User: This site on HypA, a bacterial hydrogenase maturation factor, mixes exposed hydrophobic side chains with polar and charged ones, many on loops. How can a nanobody cover the greasy parts while satisfying the polar ones?

Target: MHEFSICRDILAAALEEYRALDPAPKRLKAVRVVAGGMHQIIPEYLATAYGILSRDTPAAGSKLDLVIKPVTGRCRECGWEGEIVPPFFQCAACGALAIDLMQGRELYLDRLEVEDHEHERDQGL

Starting nanobody: EVQLVESGGGLVQAGESLRLSCAASGSTSSIFLMGWYRQPPGKQREGVAAIYSFGRTYYAESVKGRFAISKANAKNTVYLQMNSLRPEDTAVYYCKVESTFGDYWGQGTQVTVSS

Modelled complex:
Amino acid sequence: MHEFSICRDILAAALEEYRALDPAPKRLKAVRVVAGGMHQIIPEYLATAYGILSRDTPAAGSKLDLVIKPVTGRCRECGWEGEIVPPFFQCAACGALAIDLMQGRELYLDRLEVEDHEHERDQGL
Amino acid sequence: EVQLVESGGGLVQAGESLRLSCAASGSTSSIFLMGWYRQPPGKQREGVAAIYSFGRTYYAESVKGRFAISKANAKNTVYLQMNSLRPEDTAVYYCKVESTFGDYWGQGTQVTVSS
């Protein structure tokens, strides 16, 4: 499934970044993903995939924050810029199929949100 | 890099059918949208049909119910089944793919529908 495959790749990248943090955080709280509209990600499907795939990992119980970027472009013929409705990239001003996509292909891990260690030896005793 | 090879064009009579094929090769794992465009004589190129890598399809209003887009995932190939062809469908048909690295166009295949 589309959202599962995307989520698997994002989670692998997130866990690699998380494990590389020094000093090691107490826990992973959230993972922010930026996705362009060209990918047609359904947020509920991605959230479901995240809950399933993260269950037996250090990311268990963390949130997935999805930011969807609109598909935007610039017409090479007339210079119009604006939001484009995929899949046919046609200029809204002049009708040309000469659109350079400016935004909408993105798919990346944007950031991690972590909780730092408290001084647990001092606090729990 | 993606390379596209189109085939299946030709001369047919109105009411007949054709099937176009477009095979993608190279860096195909990054492709997320494949489609067909056409350029009628003396007109601008226009969108015809598209299919996302996950099977969702789109059609221009002029071809809905007559044309069907499909794909064979194992072959990285997209097809356009064109039924009930009309003289107005005469055009050079182009395959296009969208990938994370940019878009790629085929060379085009001529479809001519005589009355």

Reply: We can compare swaps, though every structure and binding effect here is computed, not measured. Numbering is sequential along each chain, not by an antibody scheme.

User: Binder L33 in CDR1 rests on target P87, and binder F54 in CDR2 on target H2. Would L33W with F54W tighten or loosen the grip?

Reply: Tighten it, by prediction, making this the current lead. W33 keeps the proline contact, while W54 adds target H39 and Q40, hydrogen bonding to the latter. Its larger ring may help, though neither swap is isolated.

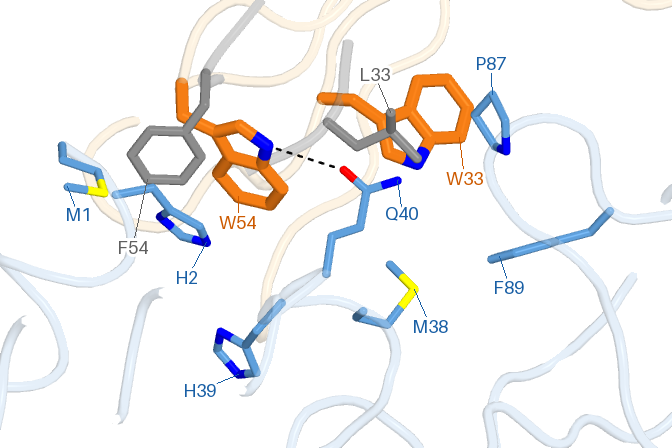
F54W and L33W near target H2, H39, Q40 and P87, with old side chains gray, new ones orange and target residues blue. These views use one predicted model apiece and draw its polar contacts as dashes; a bond that most other predictions lack is treated as absent in the text.

User: Binder Y52 lies against target Q40, and binder K96 in CDR3 grazes target F89. Could Y52E with K96I cost some grip?

Reply: Yes, the predicted grip loosens sharply. No reliable pose emerges, so contacts cannot explain why.

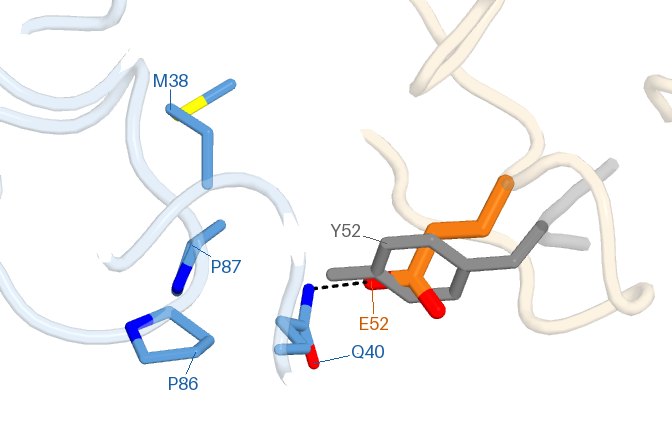
Y52E beside target Q40 and P87.

User: Binder A50 meets target P87 and F88. Is the A50I, Y52G variant, lacking the ring against target Q40, a weaker or stronger partner?

Reply: Apparently neither in the model, so the lead stands. I50 keeps only target F88, G52 loses steady contact, and the pose shifts binder W33 toward target M38, H39 and Q40, perhaps compensating.

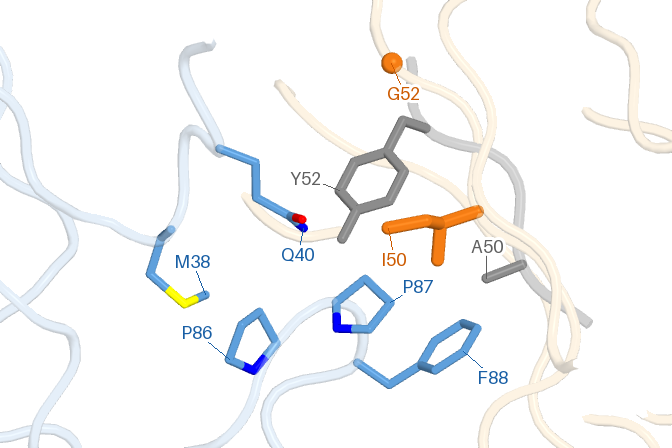
A50I and Y52G near target Q40, P87 and F88.

User: Binder Y52 contacts target Q40, while binder R56 brushes target Q40 and I42. Is binding gained or reduced with Y52L and R56D?

Reply: Reduced, as computed. L52 hardly reaches the glutamine and D56 has no steady partner, suggesting that thinner CDR2 coverage outweighs new packing by binder W33.

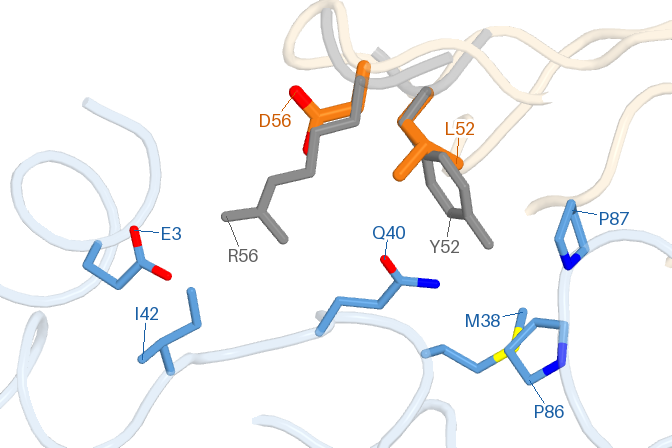
Y52L and R56D near target Q40 and I42.

User: Binder F32 covers target M38, H39 and R105, and binder W33 target P87. Characterise the outcome of F32Y with W33E.

Reply: Severely impaired binding is predicted, without a trustworthy pose. Added polarity beside hydrophobic surface is one possible cause.

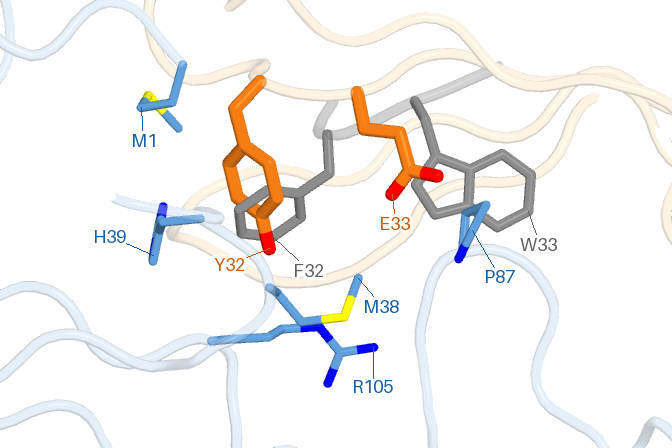
F32Y and W33E near target M38, H39 and P87.

User: Binder T100 skims target R105, which binder F32 also contacts. Would F32Y with T100P tighten or loosen the grip?

Reply: Loosen it, in the model. Y32 loses target H39, and binder S99 loses its backbone hydrogen bond to target R105, possibly because proline constrains CDR3.

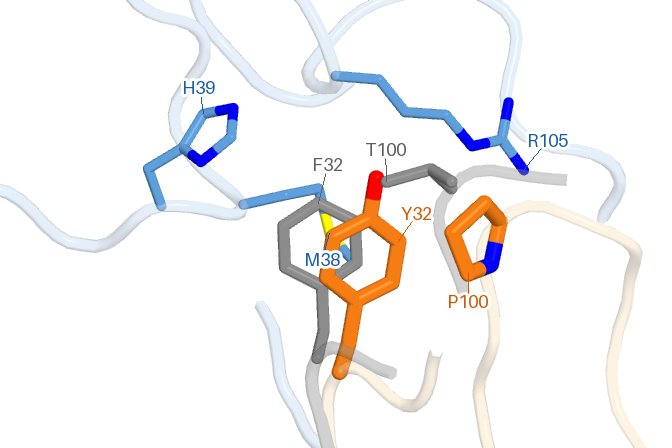
F32Y and T100P near target M38, H39 and R105.

User: Could Y52V with K96S, where the binder meets target Q40 and grazes F89, cost some grip?

Reply: Yes, a large loss is expected. With no dependable pose, the cause stays unclear.

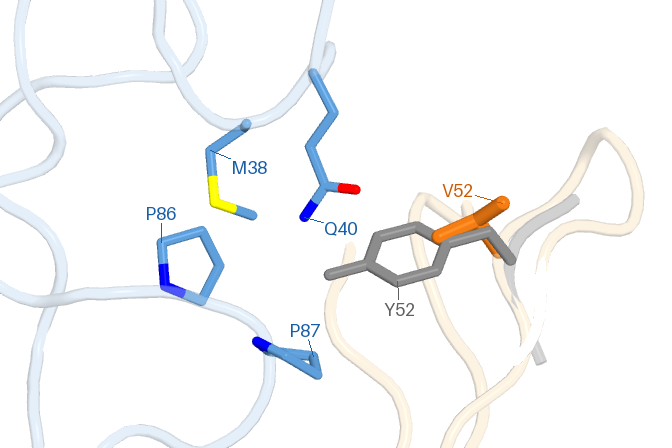
Y52V beside target Q40 and P87.

User: Binder F32 and W54 both lean on target H39 and its neighbours. Is the F32Q, W54E variant a weaker or stronger partner?

Reply: Much weaker, the model suggests. The pose is uncertain, but replacing two rings with polar chains plausibly removes much packing.

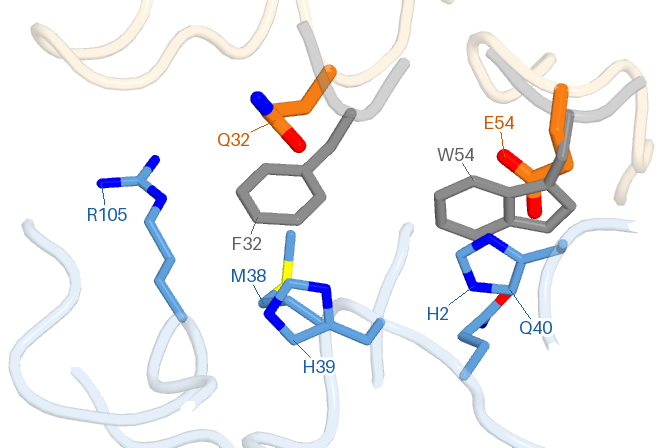
F32Q and W54E near target H2, M38 and H39.

User: Binder W33 sits on target P87, and binder W54 spans target H2, H39 and Q40. Is binding gained or reduced with W33E and W54F?

Reply: Reduced, by prediction. E33 only skims the proline and F54 retains just target H2, so lost coverage is the likely cost.

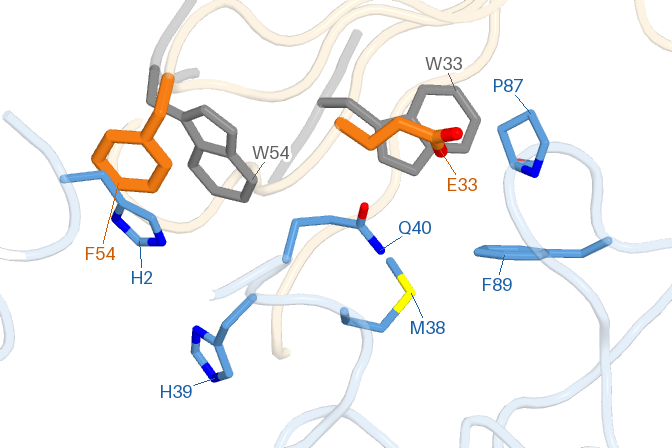
W33E and W54F near target H2, Q40 and P87.

User: Binder E98 forms a salt bridge with target R105 and, like binder F32, touches target M38. Binder F101 has no steady partner. Characterise the outcome of F32L, E98K and F101P.

Reply: Greatly impaired binding, as computed, with no credible pose. Lysine may repel the arginine that glutamate attracts, though the other swaps could contribute.

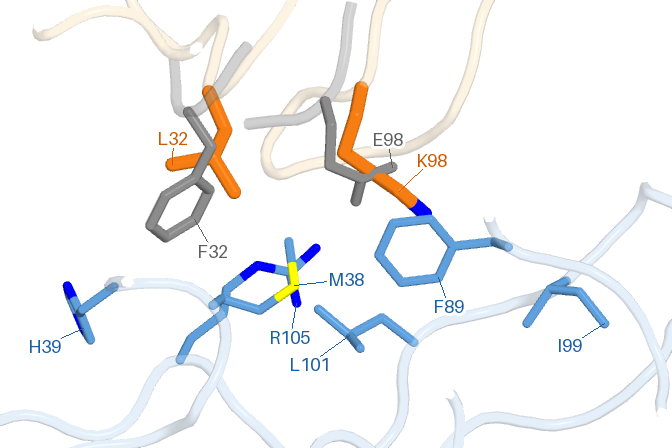
E98K and F32L near target M38 and R105.

User: Binder Y52 meets target Q40, binder Y58 covers target P87 and F88, and binder G102 brushes target R105. Would Y52F, Y58E and G102S tighten or loosen the grip?

Reply: Tighten it, in the model, and all three enter the current lead. F52 adds target P87, E58 keeps only that proline, and S102 remains peripheral. A less polar ring may suit the proline, but the credit cannot be divided.

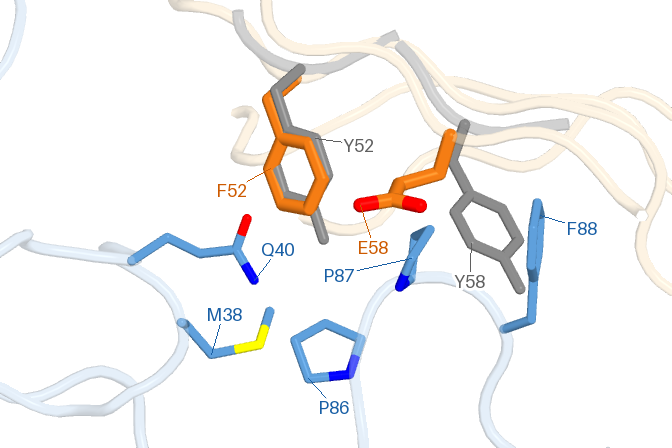
Y52F and Y58E near target Q40, P87 and F88.

User: Binder W54 covers target H2, H39 and Q40, while binder S99's backbone hydrogen bonds to target R105. Could W54R with S99G cost some grip?

Reply: Yes, the predicted grip loosens. G99 keeps that bond, and R54 gains a salt bridge to target E3 but leaves H39. Binder D103 also loses its bridge to target R76. The new pairing seemingly cannot repay these losses.

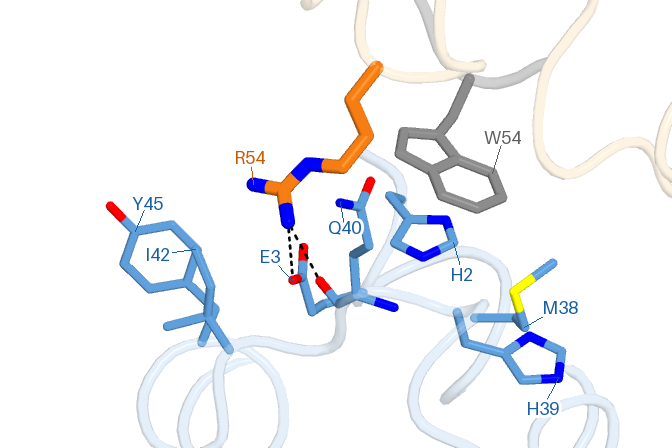
W54R near target H2, E3 and Q40.

User: Binder F32 and E98 both engage target M38 and R105. Is the F32L, E98D variant a weaker or stronger partner?

Reply: Weaker, it appears from the model. L32 keeps only target M38, and the shorter D98 loses the salt bridge to R105. Both side chains may lack reach in this pose.

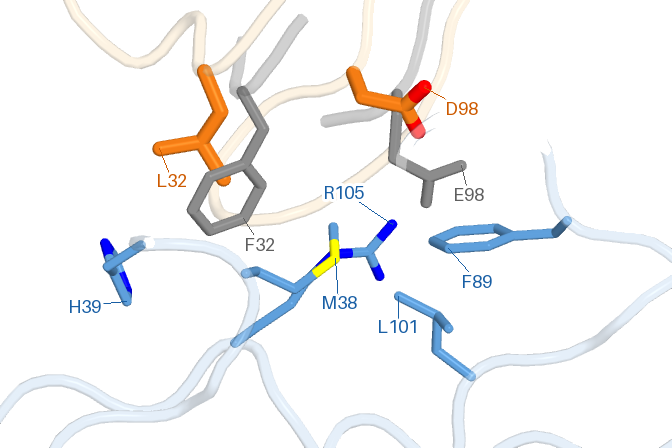
F32L and E98D near target M38, H39 and R105.

User: Binder W33 rests on target P87, and binder E98 pairs with target R105. Is binding gained or reduced with W33L and E98D?

Reply: Gained, by prediction, making this the current lead. The pose shifts: D98 bridges to target R105, while L33 merely grazes M38. In the binder's framework, Q44 hydrogen bonds to target R76, and Y37 trades target P87, F88 and L97 for F89. Aspartate's value thus seems to depend on its neighbours and the pose.

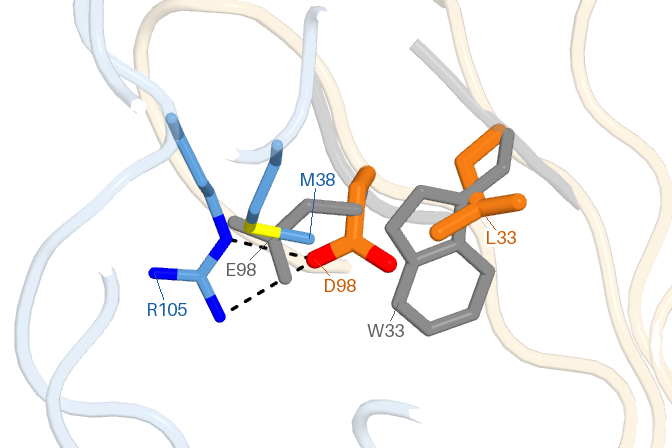
W33L and E98D near target M38 and R105, with the old binder laid onto the new pose.

User: Binder S99 now brushes target R105, and binder T100 lies against target L107. Characterise the outcome of S99R with T100S.

Reply: Strongly impaired binding is expected. Both new residues make only glancing contacts. Losing threonine's methyl and adding positive charge near target R105 could each hurt.

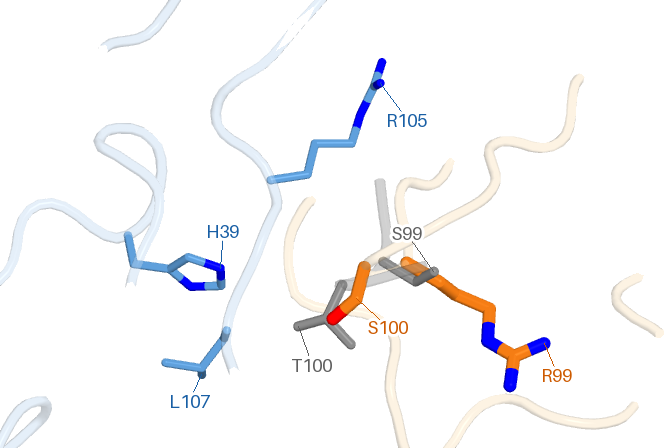
S99R and T100S near target R105 and L107.

User: Binder S102 also skims target R105. Would S99G, T100Y and S102Y tighten or loosen the grip?

Reply: Loosen it considerably, as computed. Y100 meets target H39 instead of L107, G99's backbone bonds to target R105, and Y102 stays marginal. Bulkier rings may force the accompanying shift, which breaks binder Q44's hydrogen bond to target R76.

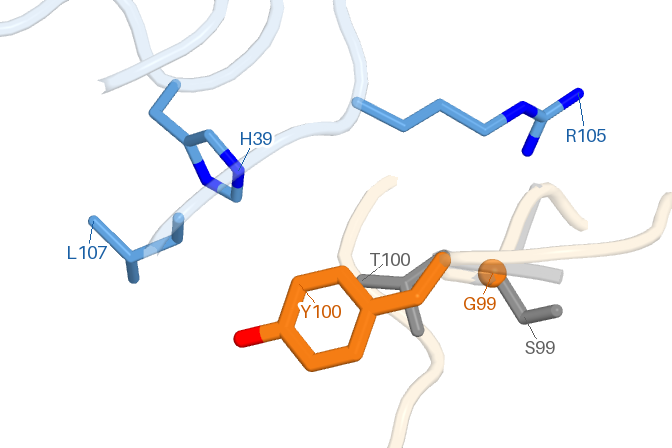
S99G and T100Y near target H39, R105 and L107, with the old binder laid onto the new pose.

User: Binder E58 touches target P87, and binder D98 pairs with target R105. Could E58A with D98N cost some grip?

Reply: Yes, the modelled grip loosens greatly. A58 still meets the proline, but neutral N98 cannot form the salt bridge, and binder Q44 leaves target R76 as the pose moves. Lost charge is a likely cause.

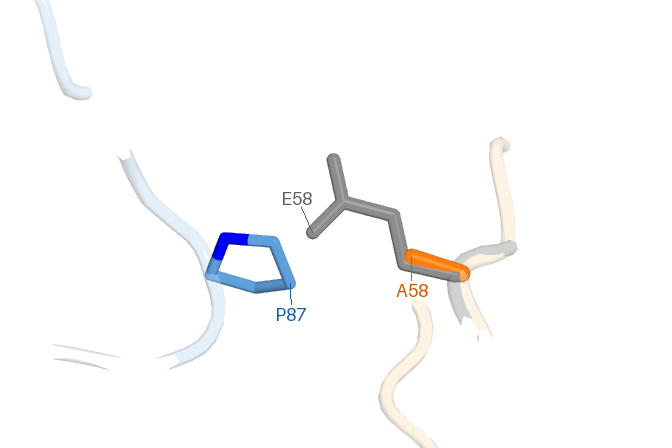
E58A beside target P87, with the old binder laid onto the new pose.

User: Binder L33 grazes target M38, and binder D103 forms a salt bridge with target R105. Is the L33W, D103W variant a weaker or stronger partner?

Reply: Weaker, by prediction. In a shifted pose, W33 reaches target P87, while W103 meets target R76, A98 and the backbone of I99. That apparently fails to replace the salt bridge and binder Q44's contacts.

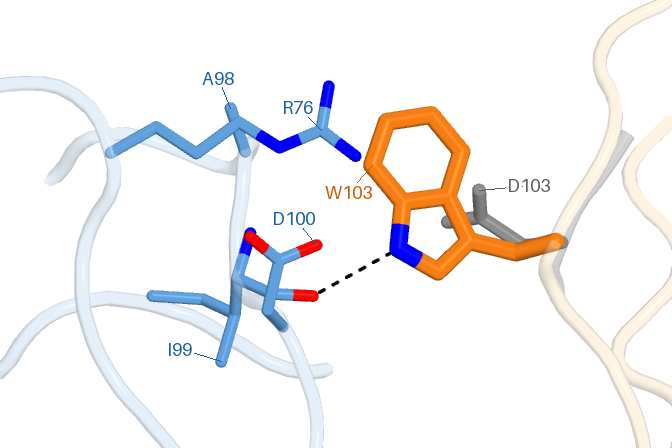
D103W near target R76, A98 and I99, with the old binder laid onto the new pose.

User: Which design comes out best?

Reply: The lead carrying Y52F, F54W, Y58E, E98D and G102S, with L33 restored. It has a confidently modelled interface and is predicted to bind far better than the start.

Final nanobody: EVQLVESGGGLVQAGESLRLSCAASGSTSSIFLMGWYRQPPGKQREGVAAIFSWGRTEYAESVKGRFAISKANAKNTVYLQMNSLRPEDTAVYYCKVDSTFSDYWGQGTQVTVSS

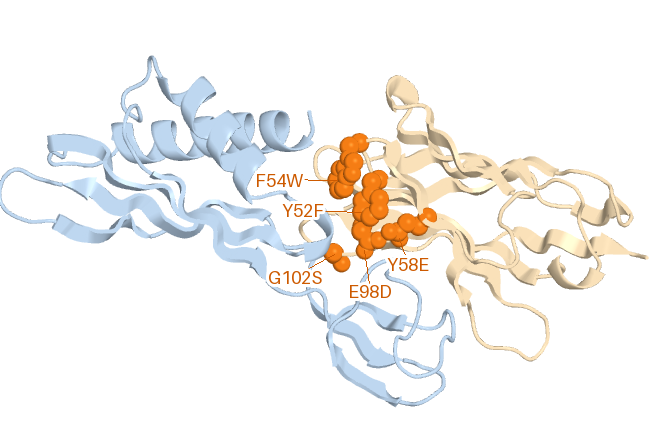
The final complex, with the target pale blue, the binder pale orange and side chains differing from the start as orange spheres.

User: What does this target want from a binder?

Reply: The predictions favor aromatic cover: binder F32 over target M38, H39 and R105, binder W54 over target H2, H39 and Q40, and binder F52 on target F88. They also favor acids at binder 98 and 103 around target R105, and threonine at binder 100 against target L107. Binder R56 and Q44 supply hydrogen bonds to target Q40 and R76 respectively, while binder Y37 covers target F89.

They disfavor replacing binder F32 or W54, putting glutamate at binder 33, and removing negative or adding positive charge near target R105. Since every variant combines swaps, each preference remains an inference.